A helical protein surface that mixes charged and nonpolar side chains sets a binder two tasks at once: to cover the hydrocarbon, and to compensate the polar groups for the water they lose. The regulatory protein RecX of Myxococcus xanthus presented such a surface to a 124-residue nanobody.

Target sequence: MDEARGGPDKKKERGPKRPRKVSPTYLENAALHYLKRYAATKSQLQRVLLRRVDRSIKFHGGERGEALAWVEALVAKLVRNGLLNDEAYAQMKAHSLRASGRSTRVIAQKLRLKGVPAEVVAKKVADATHEVSEEDAARIWARKKRLGPFRTQPGTREENRKRDLAALARAGFSFGIAKKVIDSNPA

Starting nanobody, numbered sequentially rather than by an antibody scheme: EVQLVESGGGVVQPGRSLRLSCAASGFTFRDNDMHWVRQAPGKGLEWIGNIILRIFINYNPSLKSLVTISRDDSTNTLYLQMNSLRAEDTAIYYCAKEHFGATSDNRLEALEYWGKGTLVTVSS

Structure prediction before any mutation:
């Protein structure tokens, strides 16, 4: 439910009927506006800016290579000044997802989809697992979804065992972890 | 020709404040990212902070409580206000202009023009 939404890719084409001609200042303002609303990875912001470049070039013409150089320089500037930081993004996102009971598999998948480099993904997943074990994460998730020992109607626990195991499997937990949590004592 | 001239250095007592100035010419000051950097005797360069994208100011976390960067676009002047000065703040203080097209993730590698520097000595 509360999964972070990535930045919108296309918004409000109702504004100007024609895309604005890109410039270094235009791209700077677009980037800052985006970052005020969304946490982003380097890759996400690059994608947003390149879509604006491509729309502008399609309508106004111009040198795509020059505009790409502007995007590269701008993104580098944002990185060196801490407005973009894939490691910090991944740490914050992994921590939040883990606190909500997400499996290491799902955390890794969500970080990869946001464009976090693989080695950073691995490091931040390991950090999150150190904070909250895979079993504890599965227990958090099962409690939230009222699975197994956490069902509000205890008499339905056994008849729903297979369904509850499948729910933890869909959430990315191994069978061993799922079985351990679903077959555990409520308290 | 790009010129950066720092001023306001000198000898000050510990605990006092000092404001440094950097007069800039030869480029559109408002549209360019500007930095302060210092070098203590026998040490490497230490980045102090910058003002980028016309109004966004960043500081070295270790110095954040001690310094304030500002600028006056009407006089093309960058300022560094330093408070509660300590002996370890003795250094040559430089202002520097960032290269527009720089792609390095390192702040110091992005700087293309430097002033001559102004010496600040904090001595009791």
């Amino acid at each position: 439910m509360d999964e972070a939404r990535g930045g919108p890719d296309k918004k409000k084409e109702r504004g100007p009927k024609r895309p604005r001609k890109v410039s270094p200042t235009y791209l700077e303002n677009a980037a800052l506006h985006y970052l005020k609303r969304y946490a982003a990875t380097k890759s996400q912001l690059q994608r947003v800016l390149l879509r604006r470049v491509d729309r502008s070039i399609k309508f106004h013409g111009g040198e795509r290579g020059e505009a790409l150089a502007w995007v590269e320089a701008l993104v580098a500037k944002l990185v060196r000044n801490g407005l973009l930081n894939d490691e910090a993004y991944a740490q914050m996102k992994a921590h939040s997802l883990r606190a909500s009971g997400r499996s290491t598999r799902v955390i890794a998948q969500k970080l990869r989809l946001k464009g976090v480099p693989a080695e950073v993904v691995a490091k931040k997943v390991a950090d999150a697992t150190h904070e909250v074990s895979e079993e504890d994460a599965a227990r958090i998730w099962a409690r939230k979804k009222r699975l197994g020992p956490f069902r509000t109607q205890p008499g339905t626990r056994e008849e729903n065992r297979k369904r509850d195991l499948a729910a933890l499997a869909r959430a990315g937990f191994s069978f061993g972890i799922a079985k351990k949590v679903i077959d555990s004592n409520p308290a | 020709e790009v010129q950066l001239v720092e001023s306001g250095g000198g000898v000050v007592q510990p605990g006092r404040s000092l404001r440094l100035s950097c007069a800039a010419s030869g480029f559109t000051f408002r549209d360019n990212d500007m930095h302060w950097v210092r070098q203590a005797p026998g040490k490497g360069l230490e980045w102090i902070g910058n003002i980028i994208l016309r109004i966004f100011i960043n500081y070295n976390p270790s110095l954040k409580s001690l310094v304030t960067i500002s600028r006056d676009d009407s006089t093309n002047t960058l300022y560094l206000q330093m408070n509660s000065l300590r002996a370890e703040d003795t250094a040559i203080y430089y202002c520097a202009k960032e290269h527009f097209g720089a792609t390095s993730d390192n702040r110091l590698e992005a700087l293309e023009y430097w002033g001559k520097g102004t010496l600040v000595t904090v001595s009791s």

All structures and effects of substitution were inferred by computation, not measured. At the start, binder Asp33 in CDR1 formed a salt bridge with target Lys77. CDR2 met target Glu28, Leu32, Lys77, Asn81 and Leu83, while CDR3 reached target Pro24 and Glu72 and gathered around Arg80.

## Round 1

The binder carrying p.Gly101Phe + p.Arg107Tyr was predicted to match the starting design. In CDR3, Gly101 had only grazed target Ala73, whereas phenylalanine lay against Ala69 and Trp70. Tyr107 preserved arginine's packing and hydrogen bond to the backbone of target Arg80, but lost the bond to Asn81. Gain and loss may have cancelled, and neither substitution was kept.

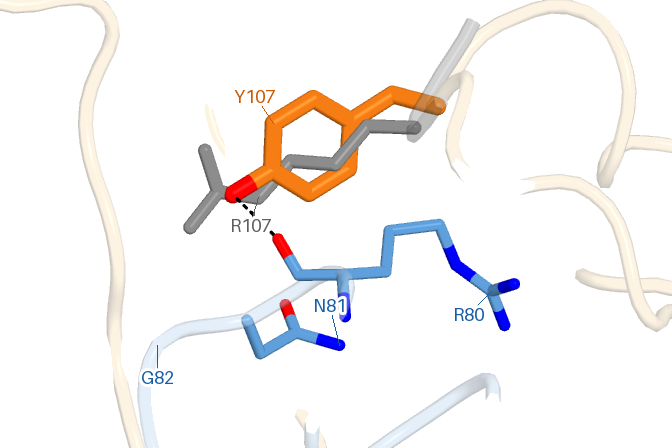
The substitution p.Arg107Tyr is shown with the old side chain gray, the new one orange, and target Arg80, Asn81 and Gly82 blue. Each close-up shows one of several predicted models, with close polar atoms joined by dashes; the text counts only contacts that most of the models share.

## Round 2

Given p.Ile52Leu + p.Asn58Ser + p.Ala110Asp, binding was expected to fall far short of the running best. In CDR2, Ile52 had rested on target Asn81, which Asn58 only brushed; in CDR3, Ala110 had rested on target Arg80. The variant could not be placed reliably, so contacts could not identify the cause.

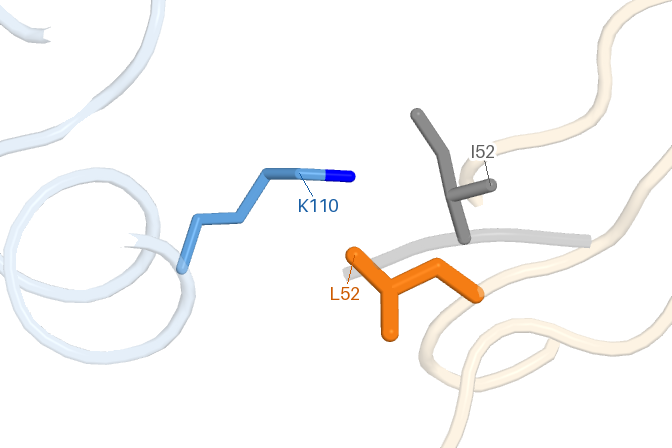
With the old binder overlaid on the new pose, p.Ile52Leu appears beside target Lys110.

## Round 3

The pair p.Ile52Val + p.Gly101Leu was computed to be a probable improvement and became the running best. Valine, one carbon smaller, still touched target Asn81. Leucine packed against target Trp70 and Ala73, where glycine had offered almost nothing. This added nonpolar contact plausibly helped, although the two substitutions were not separated.

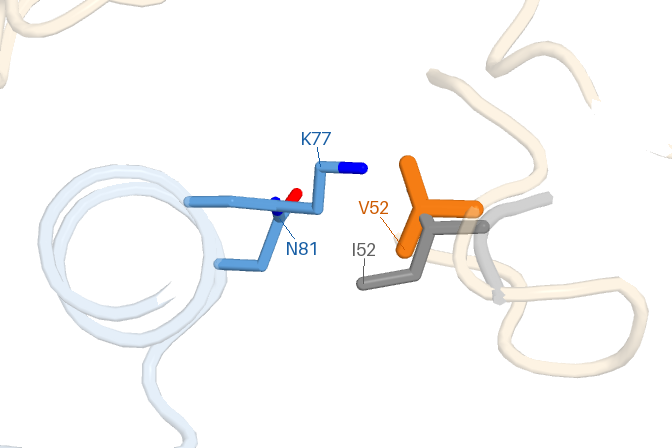
The substitution p.Ile52Val is drawn with target Lys77 and Asn81.

## Round 4

Against the running best, p.Val52Ser + p.Thr103His + p.Ala110Tyr was predicted to leave a far poorer binder. The original residues had contacted target Asn81, Glu72 and Arg80, respectively, and no dependable pose remained. Lost hydrocarbon in CDR2 or added bulk in CDR3 could have been responsible.

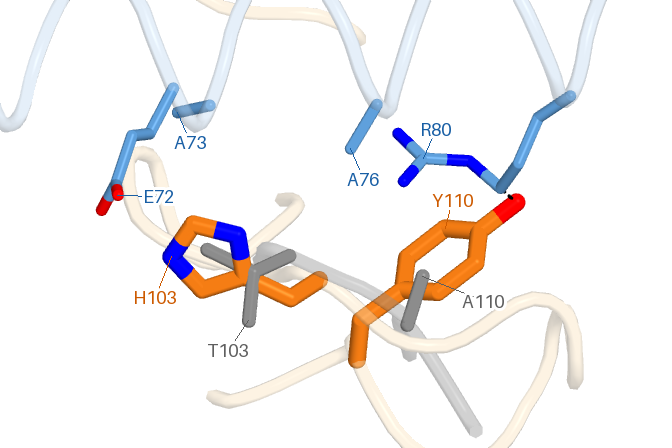
The pair p.Thr103His + p.Ala110Tyr appears with target Glu72, Ala73, Ala76 and Arg80.

## Round 5

The binder carrying p.Ala110Val slightly outperformed the running best in predicted binding and replaced it. Both side chains lay against target Arg80. Arginine has a hydrocarbon stem beneath its charged tip, and valine's extra carbons may have covered it more fully.

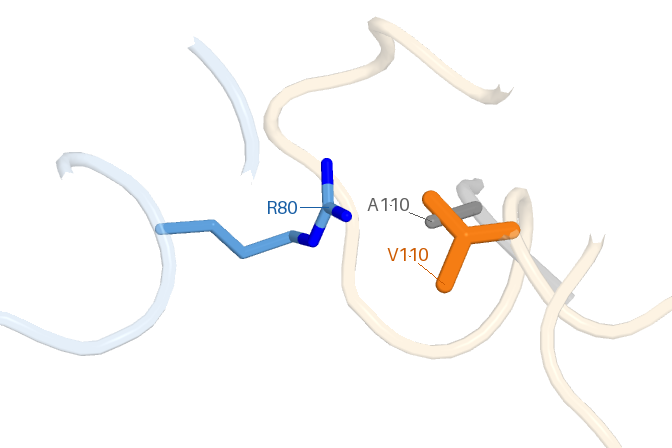
The substitution p.Ala110Val is shown beside target Arg80.

## Round 6

With p.Ser104Asp, the variant was expected to bind far more weakly than the running best. The backbone of Ser104 in CDR3 had hydrogen-bonded to target Arg80, but the variant found no convincing pose. Because that bond needed no side chain, the harm was perhaps indirect, through loop shape or local charge.

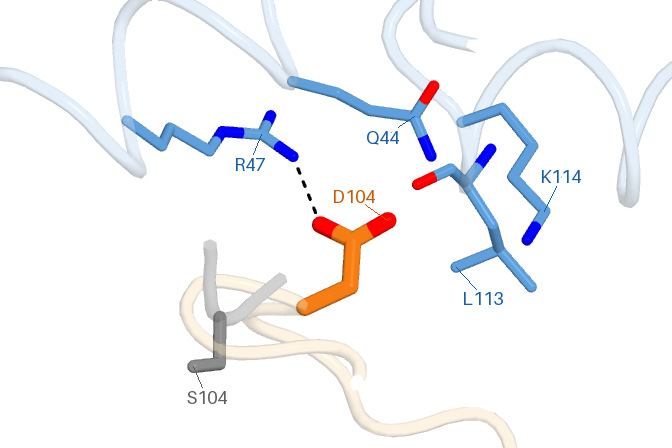
With the old binder overlaid on the new pose, p.Ser104Asp appears with target Gln44, Arg47, Leu113 and Lys114.

## Round 7

The substitution p.Phe100Pro was modelled as probably neutral and was not retained. Phe100 in CDR3 had covered target Pro24 and Trp70, whereas proline scarcely reached Ala73. Binder Leu53 also lost contact with target Leu32. The contacts did not explain why these losses cost so little.

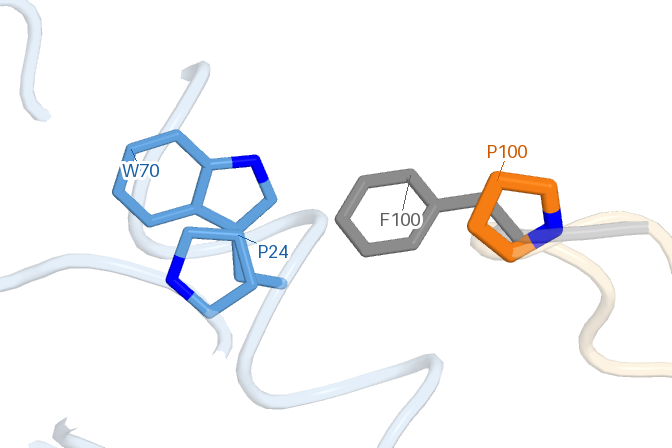
The substitution p.Phe100Pro is drawn with target Pro24 and Trp70.

## Round 8

Relative to the running best, p.Val110Glu was predicted to weaken binding. Valine had packed against target Arg80, but glutamate, despite its complementary charge, made no lasting target contact. Binder Arg107 gained a hydrogen bond to target Asn81, apparently too little to repay the lost packing.

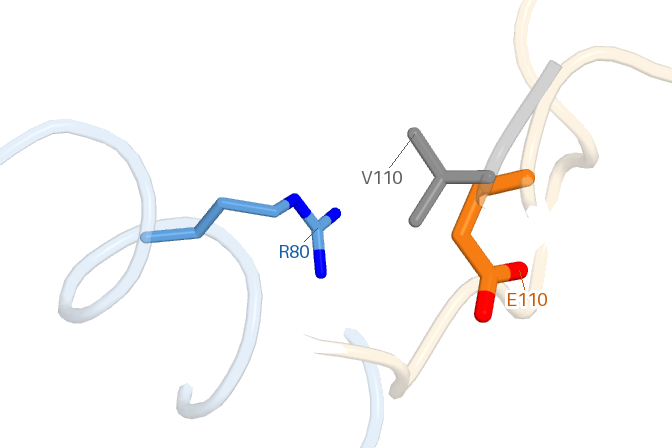
The substitution p.Val110Glu appears beside target Arg80.

## Round 9

The binder carrying p.Asp33Tyr + p.Phe100Trp + p.Thr103Arg was predicted to underperform the running best by a wide margin. Tyrosine removed the charge that had paired with target Lys77, while the other substitutions altered residues lying on target Pro24, Trp70 and Glu72. Without a trustworthy pose, the lost salt bridge was only one possible cause.

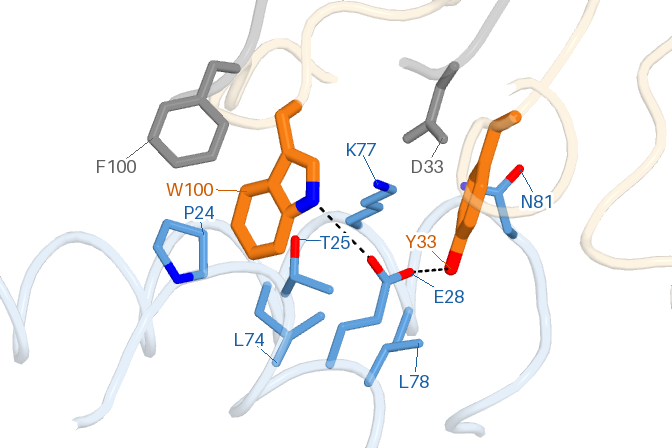
The pair p.Asp33Tyr + p.Phe100Trp is shown among target residues including Pro24, Glu28 and Lys77.

## Round 10

Given p.Val52Trp, the variant was expected to equal the running best. Valine had touched only target Asn81; the indole also reached Lys77, Leu78 and Leu83. Binder Arg54 and Arg107 gained hydrogen bonds to target Thr25 and Asn81, respectively, and binder Asn58 shifted its bond to the Asn81 backbone. Binder Phe56, however, lost target Leu83. The bulk seemed to be accommodated without net benefit, and valine stayed.

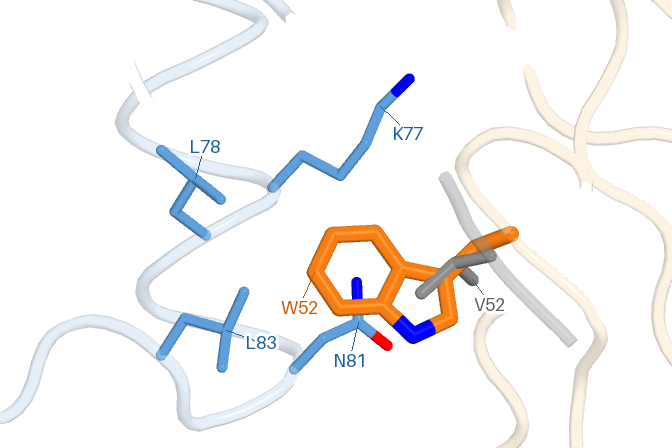
The substitution p.Val52Trp is drawn with target Lys77, Leu78, Asn81 and Leu83.

## Round 11

The combination p.Leu53Phe + p.Phe56Tyr + p.Leu101Gly was computed to be roughly neutral and was set aside. In CDR2, Phe53 added target Leu74, Leu78 and Leu83 to leucine's contacts, while Tyr56 kept target Leu32 but lost Leu83. Gly101 gave up target Trp70. Broader packing in one loop may have offset the losses.

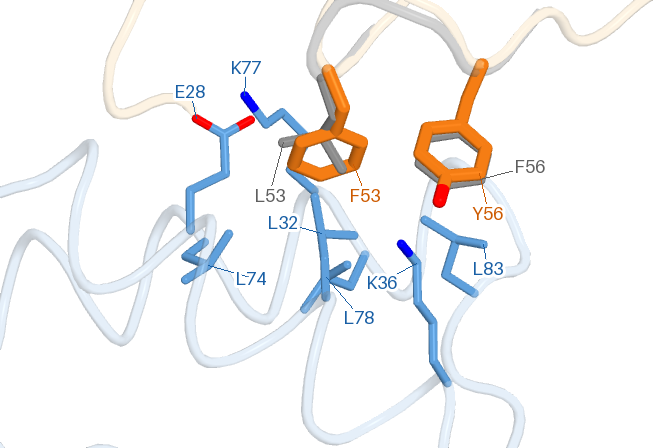
The pair p.Leu53Phe + p.Phe56Tyr appears among target residues including Leu32, Leu74, Leu78 and Leu83.

## Round 12

Against the running best, p.Phe100Tyr was predicted to leave binding essentially unchanged. The hydroxylated ring kept target Pro24 but lost Trp70, and binder Arg107 gained a hydrogen bond to target Asn81. As with proline, the position seemed permissive, and phenylalanine remained.

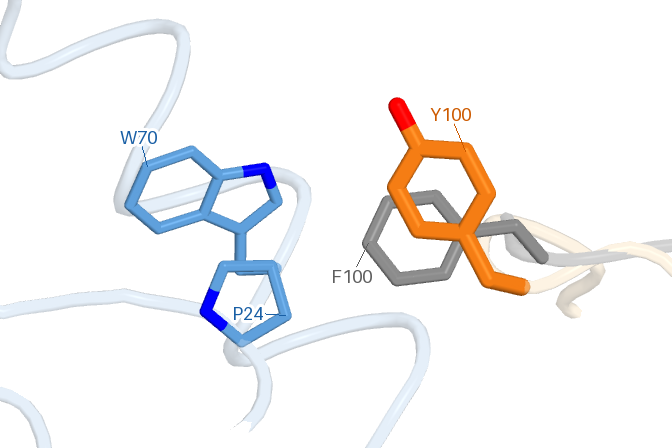
The substitution p.Phe100Tyr is shown with target Pro24 and Trp70.

## Round 13

The binder carrying p.Val52Ile + p.Asp105Leu + p.Arg107Tyr outperformed the running best in predicted binding, and all three substitutions were carried forward. Ile52 maintained the contact with target Asn81, and Tyr107 the packing and hydrogen bond at target Arg80. Asp105 in CDR3 had hardly met that arginine, whereas leucine lay against both it and target Val79. This new nonpolar contact was a likely contributor, though no variant isolated it.

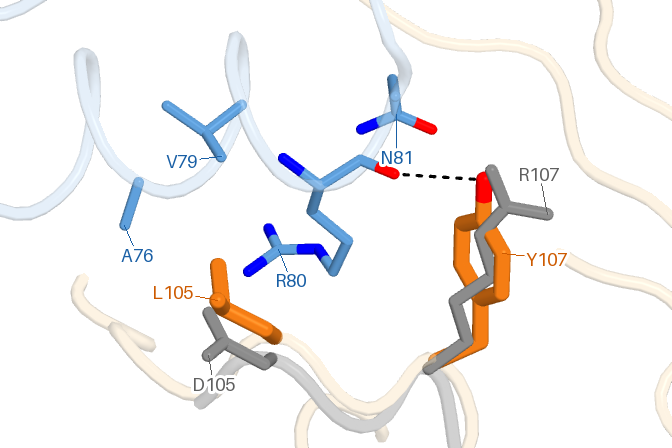
The pair p.Asp105Leu + p.Arg107Tyr is drawn with target Ala76, Val79, Arg80 and Asn81.

## Round 14

With p.Ile52Thr + p.Asn58Gln + p.Ser104Asp, binding was expected to fall short of the running best. Thr52 and Gln58 both touched target Asn81, but its hydrogen bonds from binder positions 50 and 58 disappeared. Binder Asp33 approached the like charge of target Glu28, and binder Leu105 traded target Arg80 for Ala76. Any of these shifts might have contributed. Asp104 kept the backbone bond to target Arg80, so aspartate did not inherently prevent it.

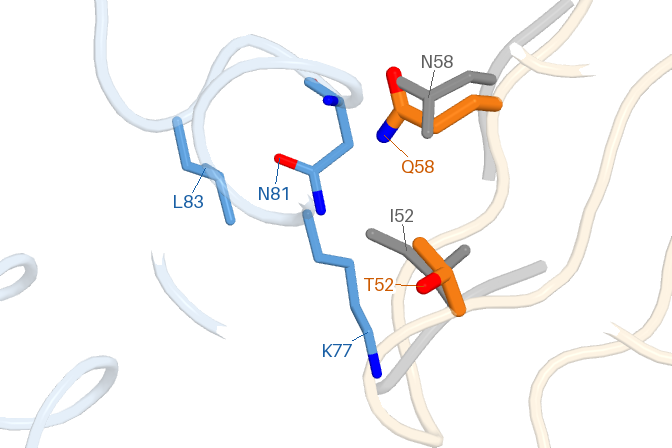
The pair p.Ile52Thr + p.Asn58Gln appears with target Lys77, Asn81 and Leu83.

## Round 15

The substitution p.Leu105Tyr was modelled as probably neutral, and leucine stayed. Tyrosine still covered target Val79, exchanged Arg80 for Ala76, and hydrogen-bonded to target Lys42. Packing on Val79, common to both side chains, may have mattered more than the added bond.

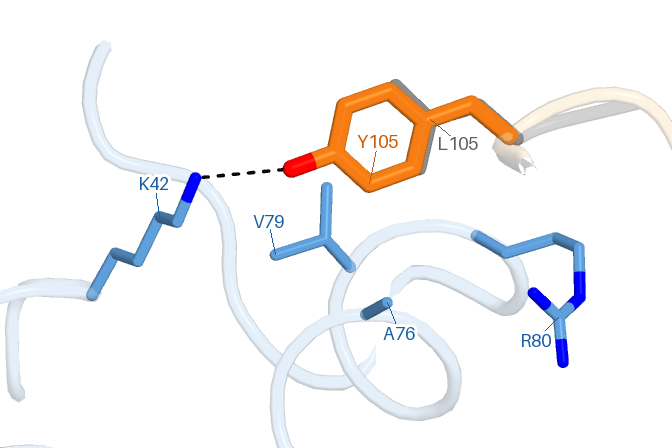
The substitution p.Leu105Tyr is shown with target Lys42, Ala76, Val79 and Arg80.

## Round 16

Compared with the running best, p.Ile52Glu + p.Leu105Gln was predicted to give a far poorer binder. Glu52 added a salt bridge to target Arg80 and a hydrogen bond to Asn81; Gln105 bonded to the backbone of target Ala76 but left Val79. Among other shifts, binder Glu98 gained a salt bridge to target Lys77, while binder Asn50 and Leu53 lost target Asn81 and Leu32, respectively. The new polar pairs may not have repaid the cost of shedding water and losing packing.

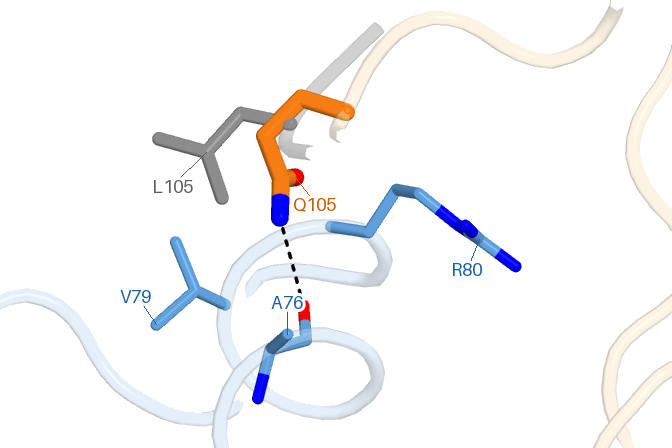
The substitution p.Leu105Gln is drawn with target Ala76, Val79 and Arg80.

## Round 17

The binder carrying p.Leu53Met was predicted to match the running best and was not adopted. Flexible methionine retained target Glu28, Leu32 and Lys77 and added Leu78. In possible compensation, binder Phe56 lost target Leu83, and binder Asp33 lost its packing on target Lys77 and neared the negative Glu28.

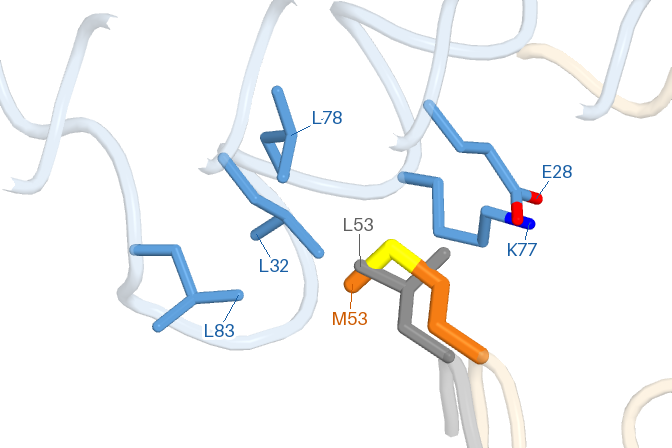
The substitution p.Leu53Met appears with target Glu28, Leu32, Lys77, Leu78 and Leu83.

## Round 18

Given p.Asn58Thr, the variant was expected to equal the running best. Threonine, like asparagine, hydrogen-bonded to target Asn81, and binder Ile52 gained contact with target Lys77. Either small polar side chain apparently served, and asparagine was kept.

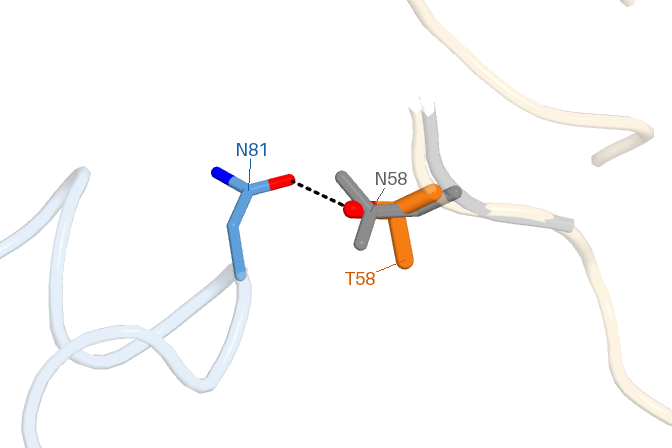
The substitution p.Asn58Thr is shown beside target Asn81.

## Round 19

Repeated on the current running best, p.Phe100Pro was again computed to be probably neutral and was not kept. Proline surrendered the packing on target Pro24 and Trp70 and only skimmed Ala73, suggesting that the ring contributed little.

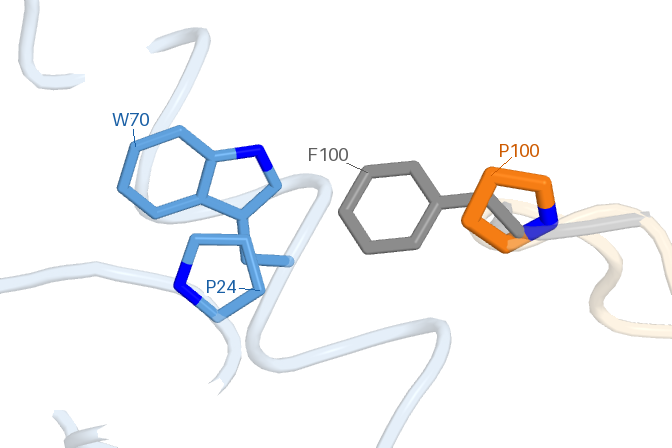
The substitution p.Phe100Pro appears with target Pro24 and Trp70.

## The resulting interface

The best design overall came from round 13 and was predicted to bind far better than the start, with moderate confidence in its modelled interface. It differed from the start by p.Gly101Leu + p.Asp105Leu + p.Arg107Tyr + p.Ala110Val.

Final sequence: EVQLVESGGGVVQPGRSLRLSCAASGFTFRDNDMHWVRQAPGKGLEWIGNIILRIFINYNPSLKSLVTISRDDSTNTLYLQMNSLRAEDTAIYYCAKEHFLATSLNYLEVLEYWGKGTLVTVSS

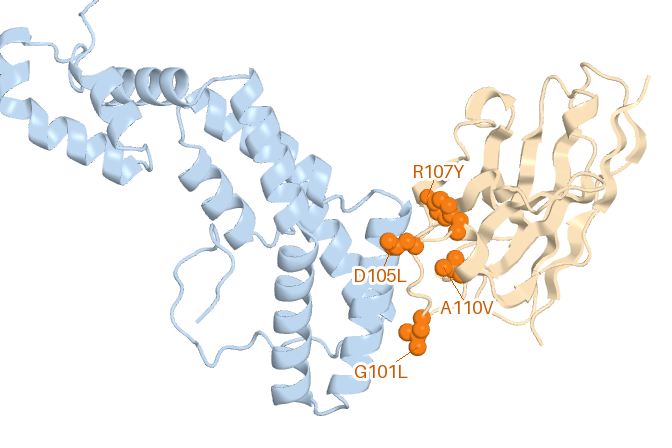
The final complex is shown with the target pale blue, the binder pale orange, and side chains that differ from the start as orange spheres.

The predictions favored a binder that enclosed target Arg80 and Asn81. The arginine received a salt bridge from binder Glu98, hydrogen bonds involving Ser104 and Tyr107, and nonpolar cover from Leu105 and Val110. The asparagine received hydrogen bonds from small polar residues at binder positions 50 and 58 and packing from a hydrophobic residue at 52. Around this core, the favored designs paired binder Asp33 with target Lys77, set hydrophobic residues at 53 and 56 against target Leu32, and placed leucine at 101 on target Trp70 and leucine or tyrosine at 105 on target Val79. Binder position 100 was tolerant, and extra bulk at 52 or 53 brought no evident gain.

The predictions disfavored glutamate at binder position 110 and aspartate at 104. Less certainly, because they were tried only in combination, they also disfavored serine, threonine or glutamate at 52, glutamine at 105, aspartate or tyrosine at 110, and the loss of Asp33.